Researcher: This site on a DUF3717 domain-containing protein from unclassified Duganella mixes hydrophobic helical surface with charged side chains. How does an antibody Fv cover the first without stranding the second away from water?

The target sequence is: MSERIEVLQLEAWINRLRAAQPPEAAELSEPLQVLAELYGRMIYAGQSAVELADLGEAQRALLRRLAADAPAMGPT

The starting Fv is: VH: EVQLVESGGGLVQPGGSLRLSCATSGYYSSYASFHWVRQAPGKGLEWVASILIDNDDTNYNQRFKGRFTISLDKSKRTAYLQMNSLRAEDTAVYYCASIFPLLPNYWGQGTLVTVSS VL: DIQMTQSPSSLSASVGDRVTITCRASQSVKKFTNNWLHWYQQKPGKAPKVLISYATNLQSGVPSRFSGSGSGTDFTLTISSLQPEDFATYYCQHDYQPPLTFGQGTKVEIK

Structure prediction before any mutation:
Amino acid sequence: MSERIEVLQLEAWINRLRAAQPPEAAELSEPLQVLAELYGRMIYAGQSAVELADLGEAQRALLRRLAADAPAMGPT
Amino acid sequence: EVQLVESGGGLVQPGGSLRLSCATSGYYSSYASFHWVRQAPGKGLEWVASILIDNDDTNYNQRFKGRFTISLDKSKRTAYLQMNSLRAEDTAVYYCASIFPLLPNYWGQGTLVTVSS
Amino acid sequence: DIQMTQSPSSLSASVGDRVTITCRASQSVKKFTNNWLHWYQQKPGKAPKVLISYATNLQSGVPSRFSGSGSGTDFTLTISSLQPEDFATYYCQHDYQPPLTFGQGTKVEIK
Repeated sequence: MSERIEVLQLEAWINRLRAAQPPEAAELSEPLQVLAELYGRMIYAGQSAVELADLGEAQRALLRRLAADAPAMGPT
Repeated sequence: EVQLVESGGGLVQPGGSLRLSCATSGYYSSYASFHWVRQAPGKGLEWVASILIDNDDTNYNQRFKGRFTISLDKSKRTAYLQMNSLRAEDTAVYYCASIFPLLPNYWGQGTLVTVSS
Repeated sequence: DIQMTQSPSSLSASVGDRVTITCRASQSVKKFTNNWLHWYQQKPGKAPKVLISYATNLQSGVPSRFSGSGSGTDFTLTISSLQPEDFATYYCQHDYQPPLTFGQGTKVEIK
């Protein structure tokens, strides 16, 4: 299991979740909001990766679920 | 849903000042930014300024030469645009927008500023 | 600064027509896999409404006749079958980096 998440991996998850959102949905799904918040932090801080140890438990749990469910995404 | 309500517009003489407010409700994130965008009558949209909620980092359209200042009161969830040394060409509807990377942008309905003798 | 150039500046069309509007950025607005380019609809006296975010993502409540395409510097908004409520001005805009800039707008009028 990776101890770091790269910004490209985070974008891949965000793009997949955005594509799955119903067009008529009034609100973004909770997973999408959590990932986008992390992405915003990384972009404005100039970070290209984040350590799992630096995240809150909800963020870590989501990232672990996404990693476990994803098809091969290349090296992590 | 994020909602934004602008206020503080009105009639002001050239050389005067106004402070616009943008009160927000709904989702609120440190990694969102507030933006002021204006539209003069019959003209297109012109970006004015932004402030990042996390650290108050600001950016300005250089056309305004330091006459406009964006600020944020985090406790009130309200962004401000202080406009000084106003000119007739500053007459416009001023919109507030919230931008969050990779999430939808949200806009207020605008507040009219008229600069006229 | 990144300049956004829309074409055409105006057009006249009939209900049912297919309409395309193009937007060109003076440099790429793509970060990693996402294009930081958005399309707005604005009707007179109203605030701009987001139609398409990140080049291709249809916003909540926007009819499927609207679509966006393109990458890097060249982008297109398409309305597949124009409806009476679609007569408006359309803007592209980037938020890739400050300063944010808008295209000059494309006014779509009834023929």

Modeller: The structures and the shifts in binding are all computed predictions, not measurements. Numbering is sequential along each chain. I label antibody residues heavy or light; all others belong to the target.

Researcher: What happens with heavy S to N at position 29 and light F to D at position 32?

Modeller: The design comes out behind, with no reliable predicted complex. Heavy S29 in CDR-H1 only grazes E37, whereas light F32 in CDR-L1 covers V7, L8, E11 and I43. A carboxylate plausibly suits neither that hydrophobic patch nor acidic E11, though the substitutions aren't separated.

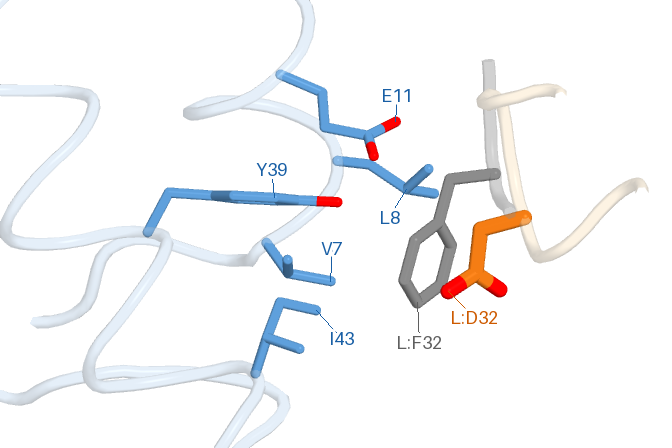
Light F to D at position 32, overlaid on the parent's pose near V7, L8, E11 and I43, with the old side chain gray, the new orange and target residues blue. Dashes in these pictures mark polar contacts in a single prediction; some don't hold up in repeat predictions, and the text doesn't count them.

Researcher: And heavy Y to H at position 31 with heavy L to Y at position 102?

Modeller: The predicted effect is negative. Heavy Y31 lies against E37, G40, R41 and Y44, and heavy L102 in CDR-H3 against I14 and Y39. Histidine offers less surface and tyrosine may crowd the leucine's space, but the new arrangement is uncertain.

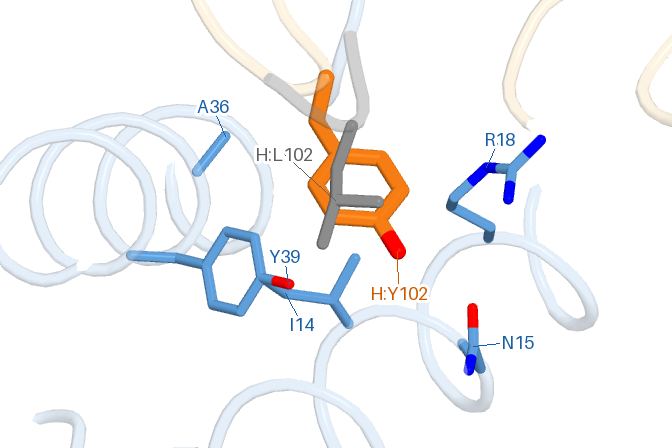
Heavy L to Y at position 102, near I14, R18 and Y39.

Researcher: What about light W to F at position 36, in the framework?

Modeller: It is expected to reduce affinity. Light W36 rests on Y39, which a smaller ring may not reach, although no dependable placement emerges to confirm that. The starting design remains the parent.

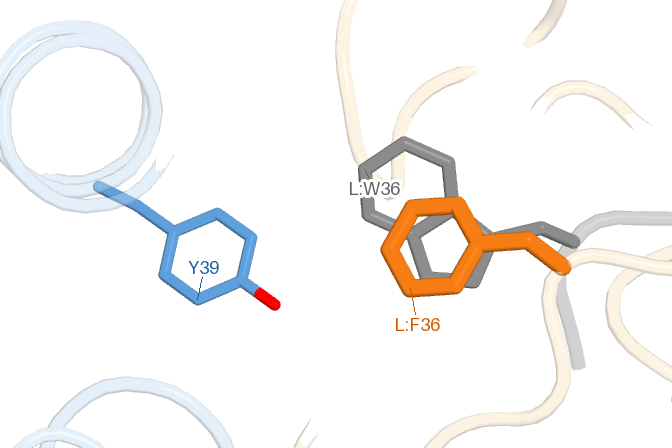
Light W to F at position 36, beside Y39.

Researcher: Heavy L to M at position 103, plus light K to R at position 31?

Modeller: The modelled interface improves, and both enter the parent. Heavy M103 keeps the leucine's contacts with L28 and A36 and adds L32, perhaps because its longer, flexible chain reaches farther along this hydrophobic surface. Light R31, like the lysine, only brushes E11 and I43. Neither substitution can take sole credit.

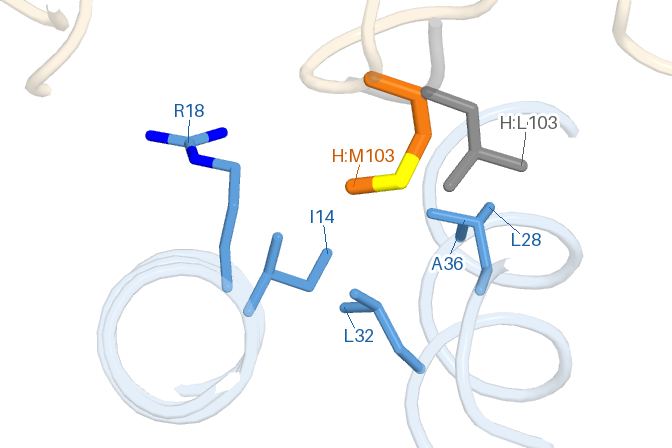
Heavy L to M at position 103, near L28, L32 and A36.

Researcher: How do light T to G at position 33 and light N to T at position 34 fare?

Modeller: They come out far behind in the prediction. In the parent, light T33 hydrogen-bonds to E11 through both backbone and side chain, and light N34 bonds to it too. Glycine removes a hydroxyl and may loosen the loop, but the variant's contacts can't be trusted.

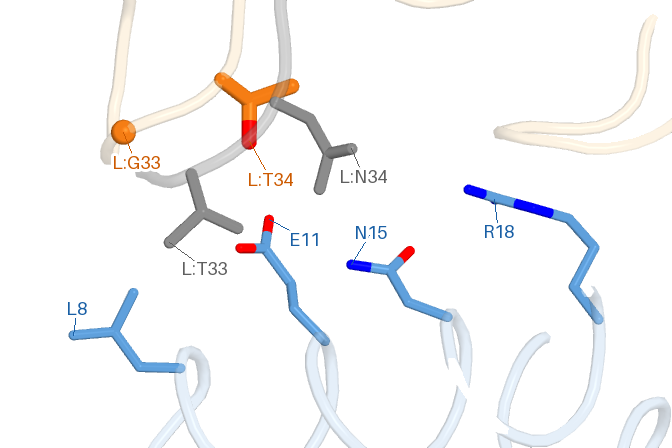
Light T to G at position 33 and N to T at position 34, overlaid on the parent's pose near L8, E11 and N15.

Researcher: Suppose light N to T at position 34 comes with heavy A to Q at position 32?

Modeller: That pair is expected to enhance affinity and is carried forward. Light T34 preserves the bond to E11, making glycine the likelier culprit before. Heavy position 32 has no lasting target contact either way. Elsewhere, heavy E1 gains a backbone bond to A25, heavy F100 meets L28 and heavy L102 meets E11, while heavy Y27 leaves Q33 and E37 and heavy M103 leaves A36. The benefit may lie in this resettling.

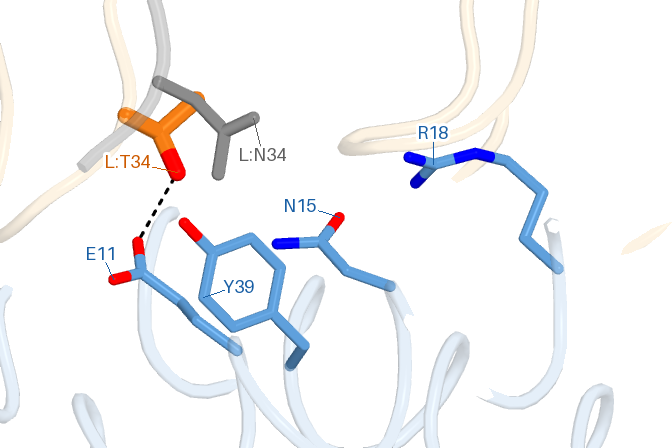
Light N to T at position 34, near E11, N15 and Y39.

Researcher: What does heavy Y to I at position 27 do?

Modeller: The modelled interface deteriorates. In this parent, heavy Y27 leans on L28 and pairs its backbone with that of A26. Isoleucine holds neither contact, suggesting that the aromatic ring helps seat CDR-H1 against this target loop.

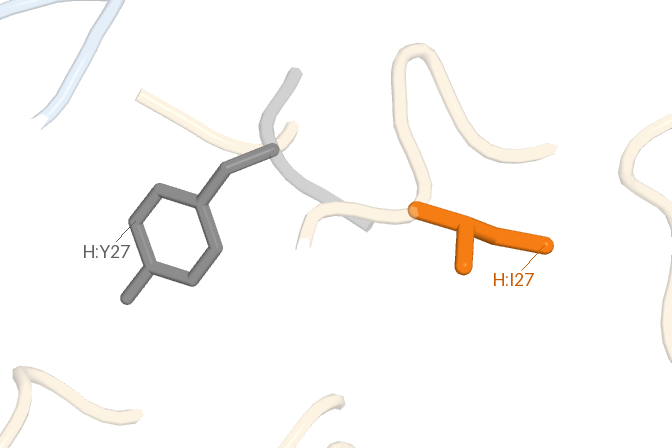
Heavy Y to I at position 27, with the parent overlaid on the new pose.

Researcher: And heavy G to D at position 26 with heavy F to Y at position 100?

Modeller: The predicted effect is strongly negative. Heavy G26 skims A26, but aspartate lands near E27, where like charges probably repel. Heavy Y100 retains the phenylalanine's packing with L28 and A36 but loses E37. Heavy Y27 also slips off L28, and new contacts from heavy E1, Y28 and S30 don't compensate.

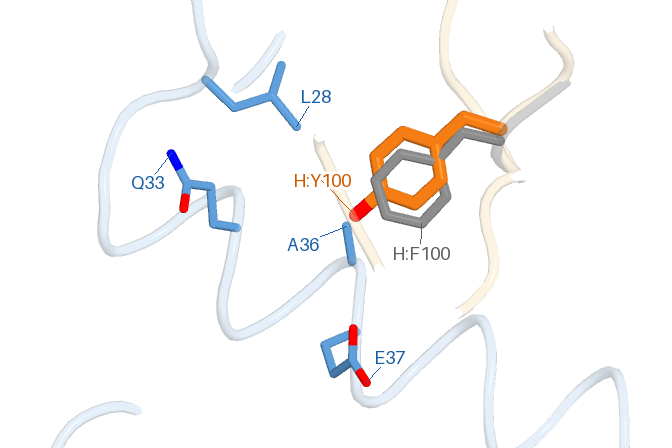
Heavy F to Y at position 100, near L28, A36 and E37.

Researcher: Heavy L to I at position 102, together with light F to Y at position 32?

Modeller: They are expected to reduce affinity sharply, and no clear binding geometry emerges. Heavy L102 fits against E11, I14 and Y39, its backbone bonded to R18, while light F32 touches V7, L8, I43 and S48. Branching nearer the backbone could disturb the first fit, or an added hydroxyl the second.

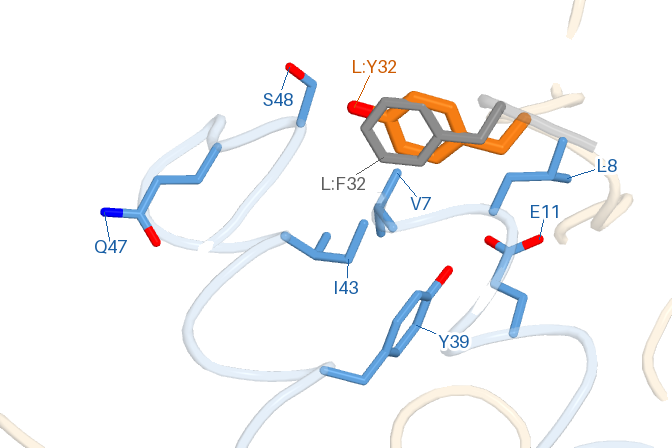
Light F to Y at position 32, near V7, L8, I43 and S48.

Researcher: What does light W to F at position 36 do in the present parent?

Modeller: It comes out ahead in the prediction and is kept. Light W36 now rests on I43 rather than Y39, and phenylalanine maintains that contact. Heavy P101 gains I43 as light F32 releases it. Since the same substitution hurt the starting design, the preferred ring size seems to depend on how the surrounding interface sits.

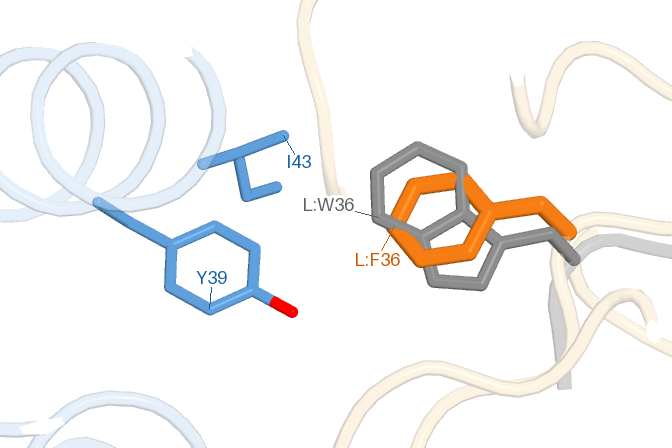
Light W to F at position 36, near Y39 and I43.

Researcher: How about heavy S to K at position 30 and light S to V at position 60?

Modeller: The modelled interface deteriorates badly. The backbone of heavy S30 bonds to E37, whereas lysine hardly reaches that residue despite its opposite charge. In the framework, light V60 touches P23 as serine does. Heavy Y31 gains E37, but heavy D57 loses its bond to Y44. The lost hydrogen bonds may contribute.

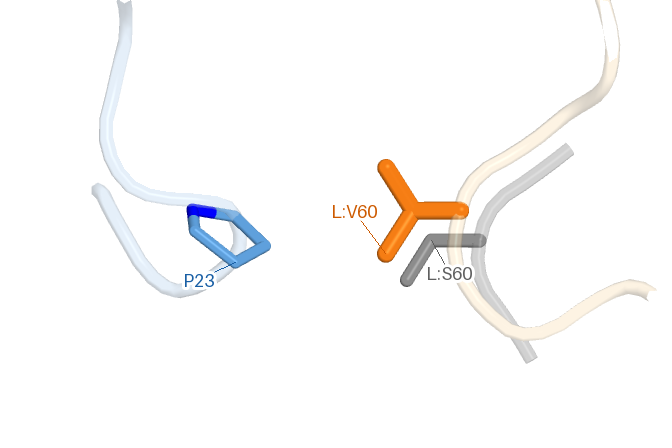
Light S to V at position 60, beside P23.

Researcher: And light F to Y at position 32 with light F to Y at position 36?

Modeller: This design falls behind in the prediction. Light Y32 keeps V7 and E11, exchanging S48 for L8 and I43. Light Y36 trades packing against I43 for a hydrogen bond to Y39. That bond may not repay the cost of taking hydroxyls out of water, especially as heavy-chain contacts with E24, E37 and Y44 disappear.

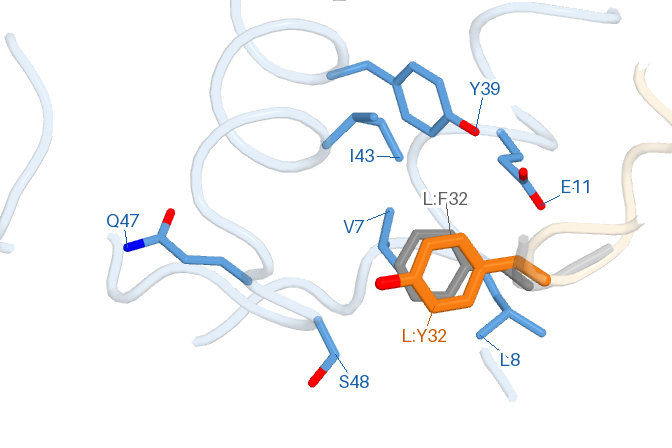
Light F to Y at position 32, near V7, L8, E11 and I43.

Researcher: What follows from heavy Y to D at position 28 and light S to G at position 60?

Modeller: Affinity is expected to drop greatly. Heavy Y28's faint contact with Q33 vanishes, and light G60 gives up P23, merely grazing E24. The backbone bonds from heavy E1 to A25 and heavy Y27 to A26 also go, so these peripheral residues may support the interface indirectly.

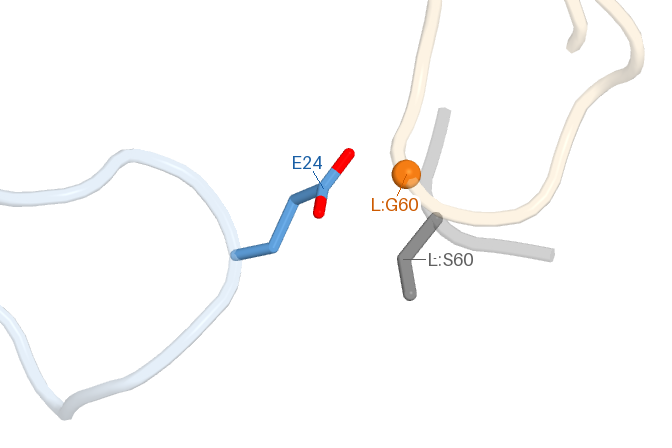
Light S to G at position 60, near E24, with the parent overlaid on the new pose.

Researcher: Light T to V at position 34, alone?

Modeller: The predicted effect is negative. Valine has nearly threonine's shape but no hydroxyl, so the hydrogen bond to E11 becomes simple packing. Heavy P101 and light F36 also lose I43. Asparagine and threonine both bond to E11, which suggests that the carboxylate wants a donor here.

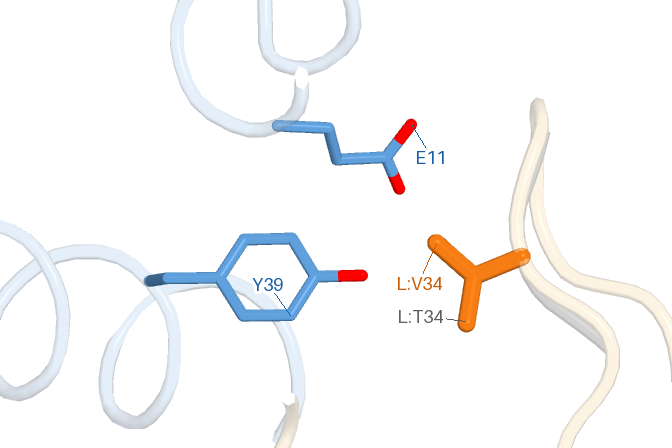
Light T to V at position 34, near E11 and Y39.

Researcher: What about heavy Y to P at position 28 and heavy L to P at position 102?

Modeller: The prediction puts them far behind, without a credible bound arrangement. Heavy Y28 only brushes Q33, but heavy L102 engages E11, I14, R18 and Y39. Proline lacks leucine's reach and restricts the backbone, so either loop could be distorted.

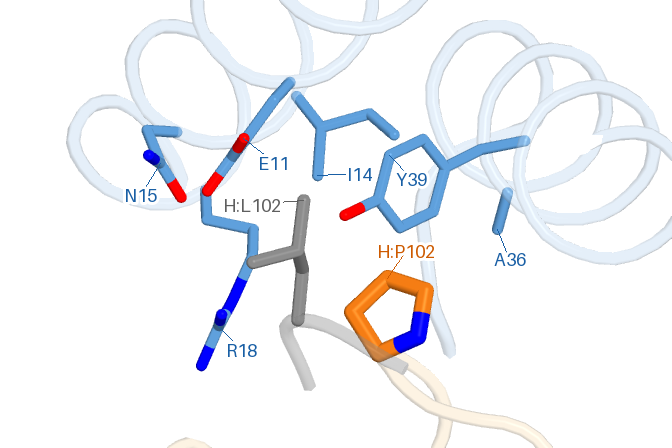
Heavy L to P at position 102, near E11, I14, R18 and Y39.

Researcher: And heavy P to D at position 104 with light R to M at position 31?

Modeller: The modelled interface deteriorates markedly. Heavy D104 forms a salt bridge with R18, which proline scarcely touches, and light M31 keeps the arginine's contact with I43, so the local contacts don't explain it. Despite gains elsewhere, heavy S29 and F100 lose packing with E37, and heavy P101 with I43. Perhaps the proline at heavy 104 helps shape CDR-H3.

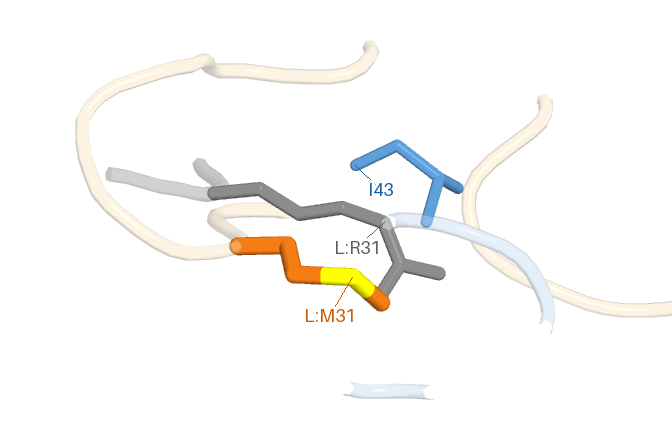
Light R to M at position 31, beside I43.

Researcher: Which design is best overall?

Modeller: The one carrying heavy Q32 and M103 with light R31, T34 and F36, which comes out far ahead of the start and has a confidently predicted interface.

Its sequence is: VH: EVQLVESGGGLVQPGGSLRLSCATSGYYSSYQSFHWVRQAPGKGLEWVASILIDNDDTNYNQRFKGRFTISLDKSKRTAYLQMNSLRAEDTAVYYCASIFPLMPNYWGQGTLVTVSS VL: DIQMTQSPSSLSASVGDRVTITCRASQSVKRFTTNFLHWYQQKPGKAPKVLISYATNLQSGVPSRFSGSGSGTDFTLTISSLQPEDFATYYCQHDYQPPLTFGQGTKVEIK

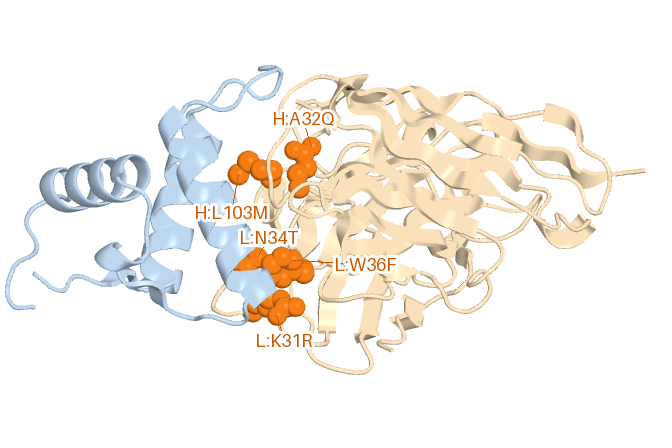
The whole complex, with the target pale blue, the binder pale orange and side chains that differ from the start as orange spheres.

Researcher: So what does this target want from a binder?

Modeller: The predictions favor a hydrophobic CDR-H3 across the helices: heavy F100 on L28 and A36, heavy P101 on Y39 and I43, heavy L102 on I14, and heavy M103 reaching L32. E11 is best met by hydrogen-bond donors at light 33 and 34, and E37 by heavy S29 and the backbone of heavy S30. Aromatics surround these: heavy Y27 on L28, heavy Y31 on R41 and Y44, light F32 on V7 and, in this setting, light F36 on I43.

They disfavor removing E11's donors or the ring at heavy 27. Paired substitutions also caution, less decisively, against acids near E11 or E27, hydroxyls on the contacting phenylalanines, and replacing heavy L102 or P104. A new salt bridge or hydrogen bond is no guarantee of better predicted affinity when existing packing is lost.